Interviewer: A tryptophan sits among leucines and alanines at this site, with charged residues around them. The target is a DNA-binding transcriptional regulator of the ArsR family from Nonomuraea, and the binder is an 86-residue minibinder.

The target sequence is: MRVLPHPATEDIQLTEVLRALSDPVRLAIVHKLAEQAEMTCSAAGWDLGVHKSTVSHHYRTLREAGVILSKQDGRKIYLSLRWDDLETRFPGVLGSVLSAARASVPSVSAEAPDPRHHSHPTSRP

The starting binder is: SEEARRLFIRLFASGSDDPEAIRVRYRLARTFKRKLRELGFSEEDGSAIYEALEERGAEEFQREAARRGLTDEQLREAQLEALRAA

The two are predicted to dock like this:
Amino acid sequence: MRVLPHPATEDIQLTEVLRALSDPVRLAIVHKLAEQAEMTCSAAGWDLGVHKSTVSHHYRTLREAGVILSKQDGRKIYLSLRWDDLETRFPGVLGSVLSAARASVPSVSAEAPDPRHHSHPTSRP
Amino acid sequence: SEEARRLFIRLFASGSDDPEAIRVRYRLARTFKRKLRELGFSEEDGSAIYEALEERGAEEFQREAARRGLTDEQLREAQLEALRAA
């Protein structure tokens, strides 16, 4: 198993972390990793609504900022948060960002009351 | 112990948006999955068991663990290890 290159803990910069987290797709990836702790690239990238090449760029951006750890085991790459390292550098920052992200999402989907009361033919995800 | 198993499930299922609660759940998941891998279970096994708890609750968590081949003792060991790390 090989760890892909990332900055040493002492080299992590707050502005790079914040820049890496400022994108909706990257924030969604980080949120998934906060929930699942460790995921393959394919699992973490599932249902993000973006092209595979775009997802790979997002993983590299997060890794190079010091937000995630990437471990390659054969053909699989496993992603996890560098939460303890980030906490060492910037106490409370990651937890507060994740808390705000969970709390701040308005119900923009506007899932109206289910129209299927008596005639709904379609499934919902 | 039984009390420890109930605490593990309660902490995991809380759903709190509090930053500390989110971090506790993260540490529980990390250590639980790590212990399963040490016991010889795949990452897919750990994810399936974790998802059963998160989405369907304690009863399905235990059933999924059994379906994946964990003994009751292995499950207790993983839960206890996770609590010690949290």

How do they meet?

Designer: The binder's second helix lies across that tryptophan, target W83, while its third helix runs past target E35, Q36 and Y78. All structures and binding changes here come from computational prediction, not from laboratory measurement.

Interviewer: Call the best design at any point the baseline. What do the binder edits K33R and E43D do together?

Designer: The pair is computed to be unfavorable. In the baseline, binder K33 hydrogen-bonds to the backbone and side chain of target Q36, and binder E43 rests against target Y78. Both edits keep the charge but alter the reach, which may matter, though the mutant has no reliable predicted placement to inspect.

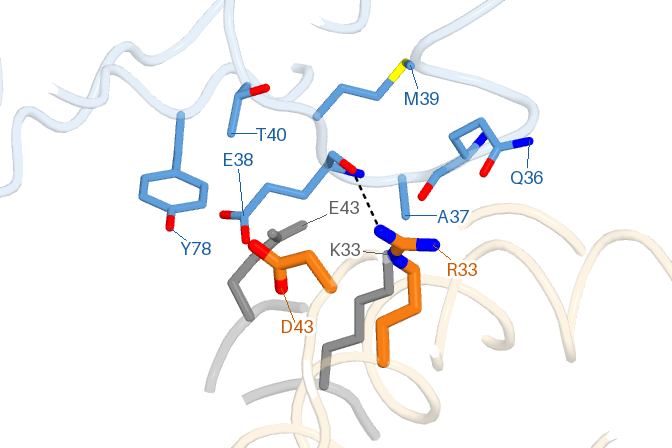
K33R and E43D near target Q36, E38 and Y78, with old side chains gray, new ones orange and target residues blue. Throughout, dashed lines are the polar contacts of just the one model drawn; the text goes by what most predictions agree on, which may be fewer bonds.

Interviewer: What about D17Y with Y26M?

Designer: That is also computed to be unfavorable, and its docking is uncertain. Binder D17, in a loop, normally forms a salt bridge with target R102, while binder Y26, on the second helix, nestles among target A34, A37, L81 and W83. Losing either the charge or the ring could be responsible.

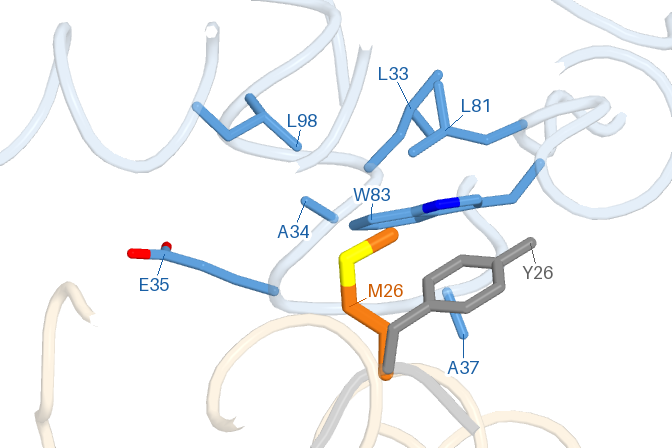
Y26M, laid onto the baseline pose, among target A34, A37, L81 and W83.

Interviewer: And K33L alone?

Designer: Leucine is computed to be unfavorable. Its side chain cannot donate the hydrogen bonds that lysine gives target Q36, which plausibly explains why the binder no longer settles into a clear position.

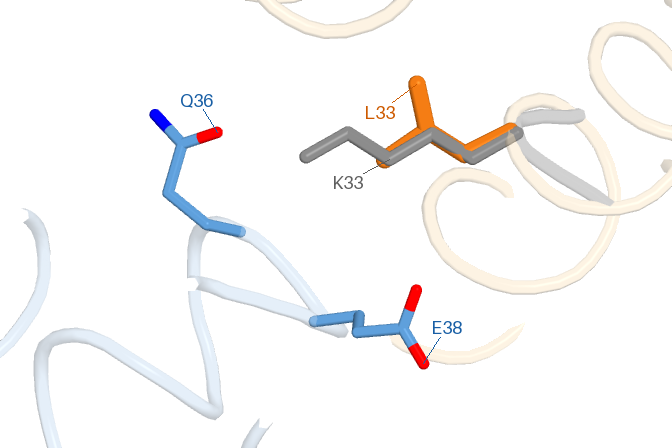
K33L, overlaid on the baseline pose, beside target Q36 and E38.

Interviewer: How does S16A with K33V fare?

Designer: This mutant is computed to be unfavorable, with no dependable bound arrangement. Binder S16, in the loop, only grazes target R102, so suspicion falls on valine's inability to bond with target Q36. The edits are not separated, however.

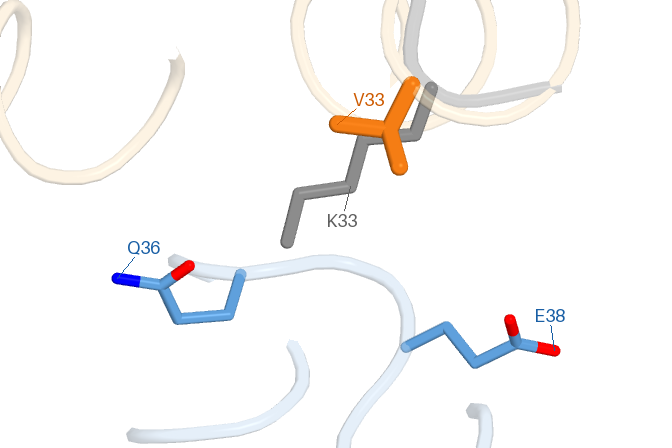
K33V, placed on the baseline pose, near target Q36 and E38.

Interviewer: Suppose R25E comes with K33Y.

Designer: The combination is computed to be unfavorable. Binder R25, on the second helix, lies near the similarly positive target R102, so reversing its charge looks reasonable. But the lysine facing target Q36 becomes a bulky, neutral ring, which might outweigh any benefit. The geometry is too uncertain to tell.

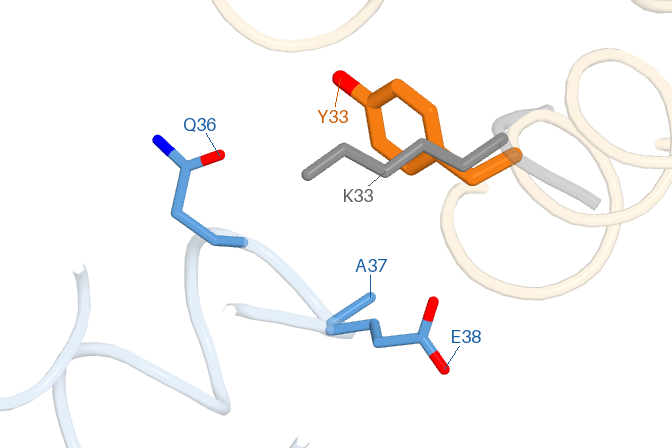
K33Y, laid onto the baseline pose, by target Q36, A37 and E38.

Interviewer: And R25E with Y26F?

Designer: Again the result is computed to be unfavorable, and the placement unresolved. Phenylalanine keeps the ring but lacks the hydroxyl through which binder Y26 bonds to the backbone of target L81. That bond may be important, or R25E may carry its own cost.

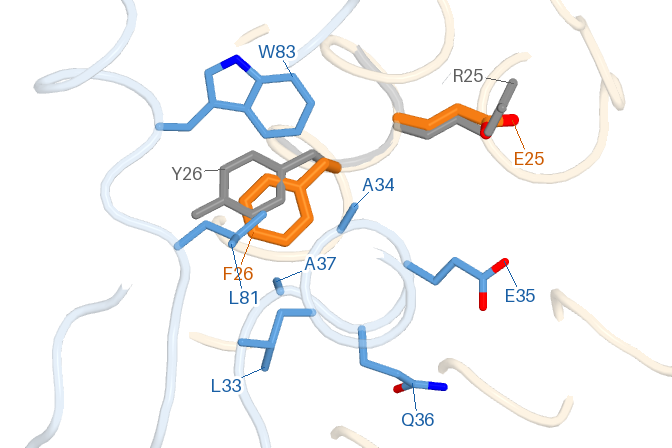
Y26F and R25E, overlaid on the baseline pose, with target A34, A37, L81 and W83.

Interviewer: What does R30E do?

Designer: This charge reversal is computed to be unfavorable. Binder R30, on the second helix, makes a salt bridge with target D84. No convincing complex emerges with glutamate, but the likely cause is attraction turning into repulsion.

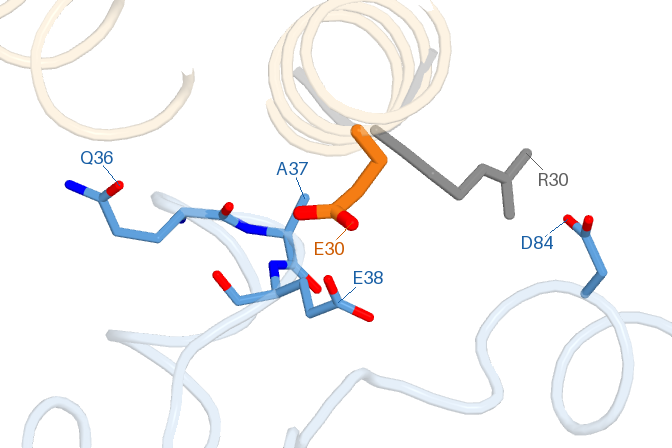
R30E, placed on the baseline pose, near target A37, E38 and D84.

Interviewer: How about K33H?

Designer: Histidine is computed to be unfavorable and leaves the docking in doubt. Shorter than lysine and mostly uncharged, it probably cannot reproduce the bonds to target Q36. The starting design remains the baseline.

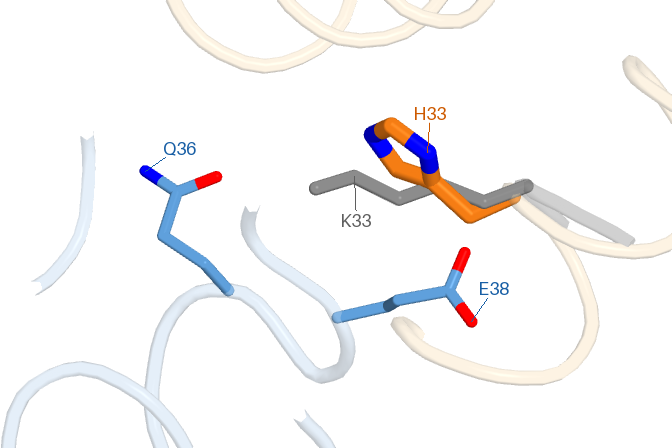
K33H, laid onto the baseline pose, beside target Q36 and E38.

Interviewer: What does E54R do?

Designer: It is computed to be strongly favorable and joins the baseline. Binder E54, on the third helix, puts a negative charge close to target E35, whereas arginine forms a salt bridge with that residue. Removing a repulsion and adding an attraction in one edit would account for the large predicted gain.

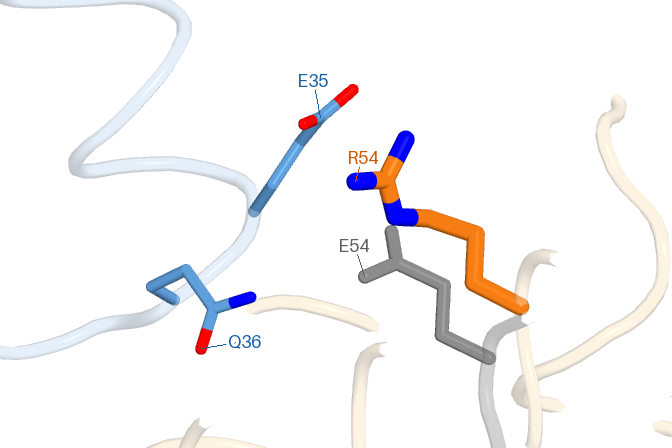
E54R beside target E35 and Q36.

Interviewer: And D18T on that background?

Designer: The edit is computed to be roughly neutral, so it is not kept. Aspartate and threonine at this loop position both merely brush target S99, leaving little to gain or lose.

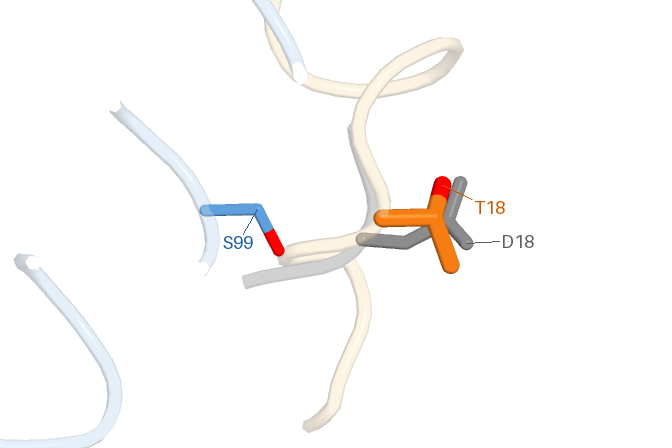
D18T near target S99.

Interviewer: What happens with F12Y and Y50I?

Designer: Together they are computed to be favorable, and both carry forward. Binder Y50, on the third helix, only skims target E35 and Q36 in the baseline, while isoleucine sits against Q36. Binder position 12, on the first helix, has no consistent target contact before or after.

Nearby contacts shift too. Binder S47 gains a backbone hydrogen bond to target Q36, binder R30 meets target A37, and binder E43 meets target E38, although binder R27 loses its salt bridge with target D84. This mutant cannot apportion the credit.

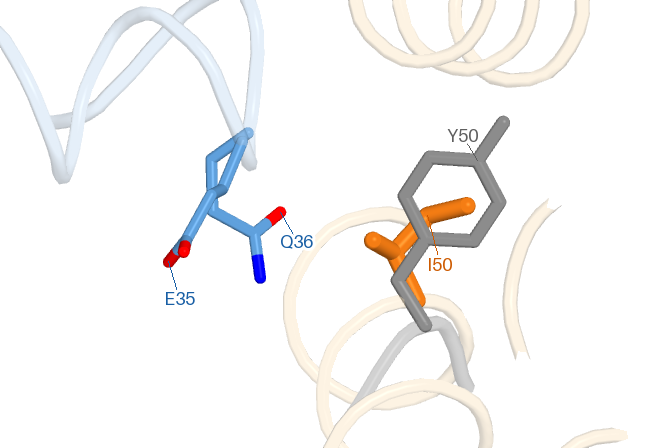
Y50I beside target E35 and Q36.

Interviewer: What about D18T with L83V?

Designer: This pair is computed to be favorable and enters the baseline. Binder T18 still just brushes target S99, and binder position 83, on the fifth helix, makes no lasting target contact with either side chain. The contacts do not explain the gain. The earlier neutral D18T result hints at L83V, but comes from a different background.

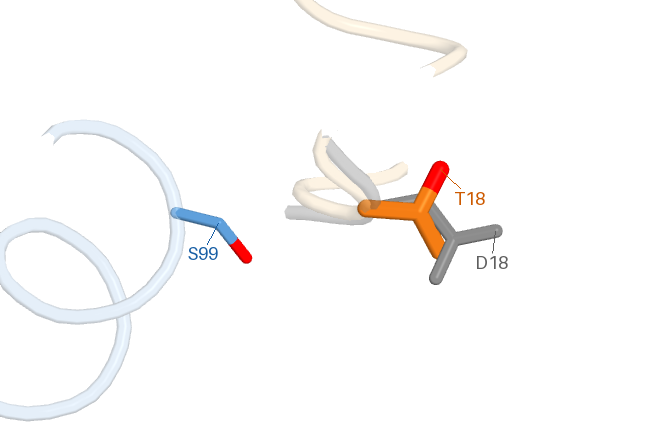
D18T with target S99.

Interviewer: How do K33R and E51M compare with that baseline?

Designer: Their effect is computed to be unfavorable. Arginine retains lysine's hydrogen bonds, which now involve the backbone of target E38 as well as Q36, and methionine lies more snugly against Q36 than glutamate does. Yet binder S47 and I50 both lose their hold on that glutamine. A new contact may come at the expense of its neighbors.

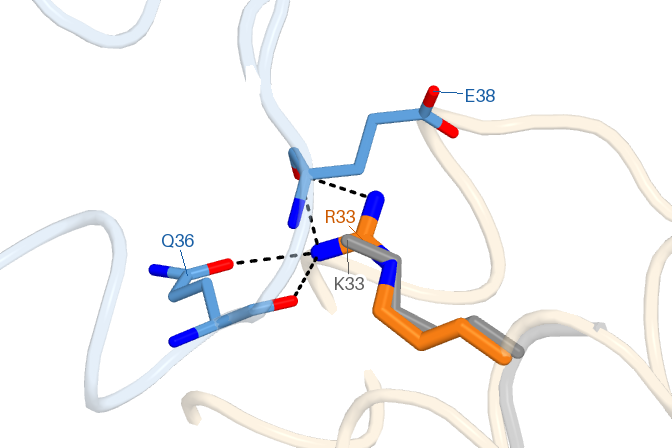
K33R beside target Q36 and E38.

Interviewer: And K33L with E43D?

Designer: That mutant is computed to be strongly unfavorable. Leucine gives up the hydrogen bonds to target Q36 and E38 and hardly reaches that stretch. Binder D43 still leans on target Y78, but its charge sits near the negative target E38. Binder S47 also switches its bond from target Q36 to the E38 backbone. Lost bonding and repulsion could both contribute.

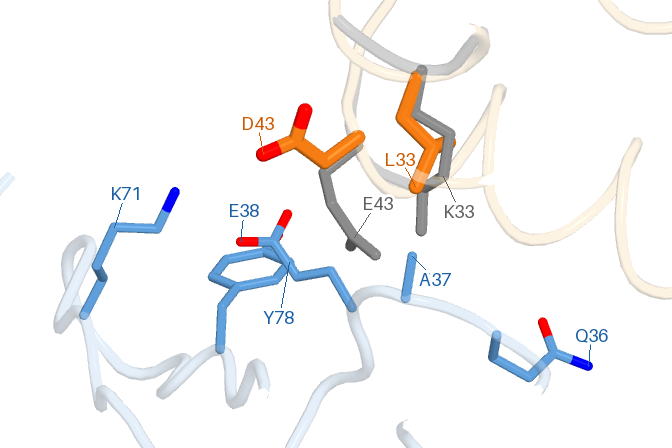
E43D and K33L, with the old binder laid onto the new pose, near target Q36, E38 and Y78.

Interviewer: What comes of Y26N with I50M?

Designer: It is computed to be unfavorable by a wide margin, with no trustworthy placement. Asparagine is too small and polar to imitate tyrosine's fit against target L81 and W83, a likely cause. Swapping the branched isoleucine beside target Q36 for flexible methionine may add to the loss.

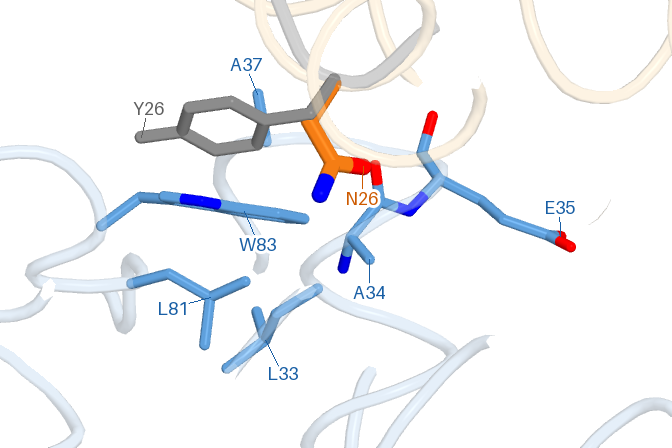
Y26N, overlaid on the baseline pose, among target A34, A37, L81 and W83.

Interviewer: And I50Y by itself?

Designer: Restoring tyrosine is computed to be unfavorable, which isolates a preference for isoleucine here. The ring makes only glancing contact with target E35 and Q36. Binder S47 loses its bond to target Q36, binder R54 stops resting on target E35, and binder Y12 loses the bond to the E35 backbone that it makes in this baseline. The larger side chain may hold the surfaces apart.

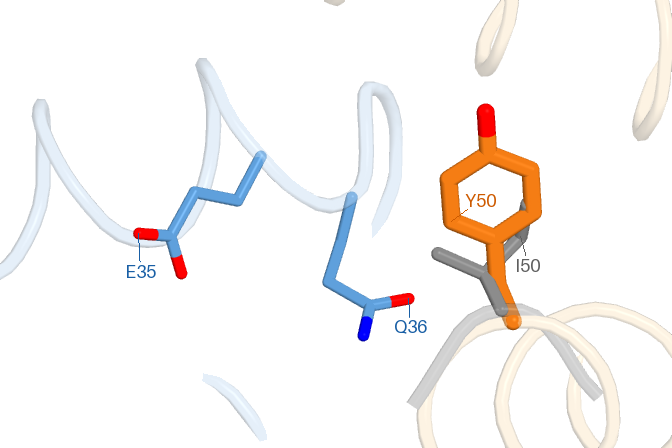
I50Y beside target E35 and Q36.

Interviewer: What about Y12A with K33R?

Designer: The pairing is computed to be unfavorable. Alanine cannot make tyrosine's hydrogen bond to the backbone of target E35, while arginine preserves the bonds to target Q36 and E38. That points toward Y12A, but every mutant containing K33R fares worse, so arginine may share the blame.

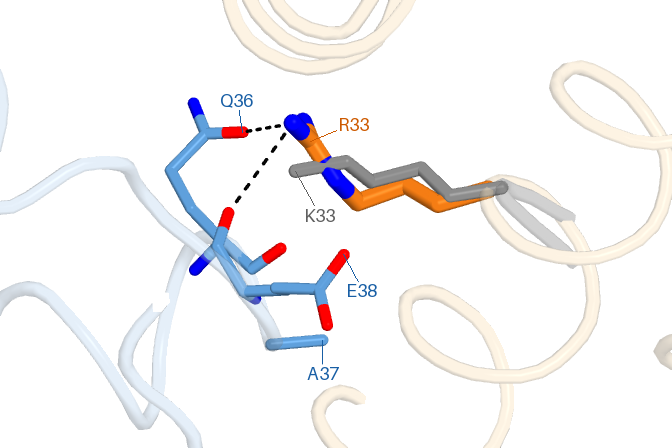
K33R near target Q36, A37 and E38.

Interviewer: Which design comes out best overall?

Designer: The one carrying F12Y, D18T, Y50I, E54R and L83V. It is computed to be far more favorable than the start, and its interface is predicted with confidence.

Its sequence is: SEEARRLFIRLYASGSDTPEAIRVRYRLARTFKRKLRELGFSEEDGSAIIEALRERGAEEFQREAARRGLTDEQLREAQLEAVRAA

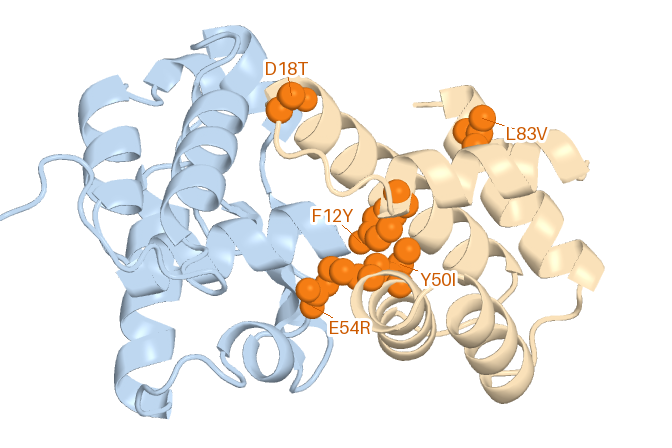
The whole final complex, with the target pale blue, the binder pale orange and side chains that differ from the start as orange spheres.

Interviewer: So what does this target want from a binder?

Designer: The predictions favor a hydrophobic center with matched polar edges. Binder I22 and Y26 cover target W83, with the tyrosine hydroxyl reaching the backbone of target L81. Along target E35 to E38, they favor lysine at binder position 33 for hydrogen bonding, compact isoleucine at 50, and arginine at 54, which rests against target E35 in the final model. Binder Y12 and S47 add hydrogen bonds to the same stretch.

Elsewhere, opposite charges pair up: binder R23 and R30 with target D84, binder R37 with target E38, binder D17 with target R102, and binder E44 with target K76. Of these, only R30 is varied alone.

The predictions argue against acids at binder positions 30 and 54, tyrosine at 50, and replacing the lysine at 33. They also favor keeping tyrosine at 26, although every replacement there comes with a second edit.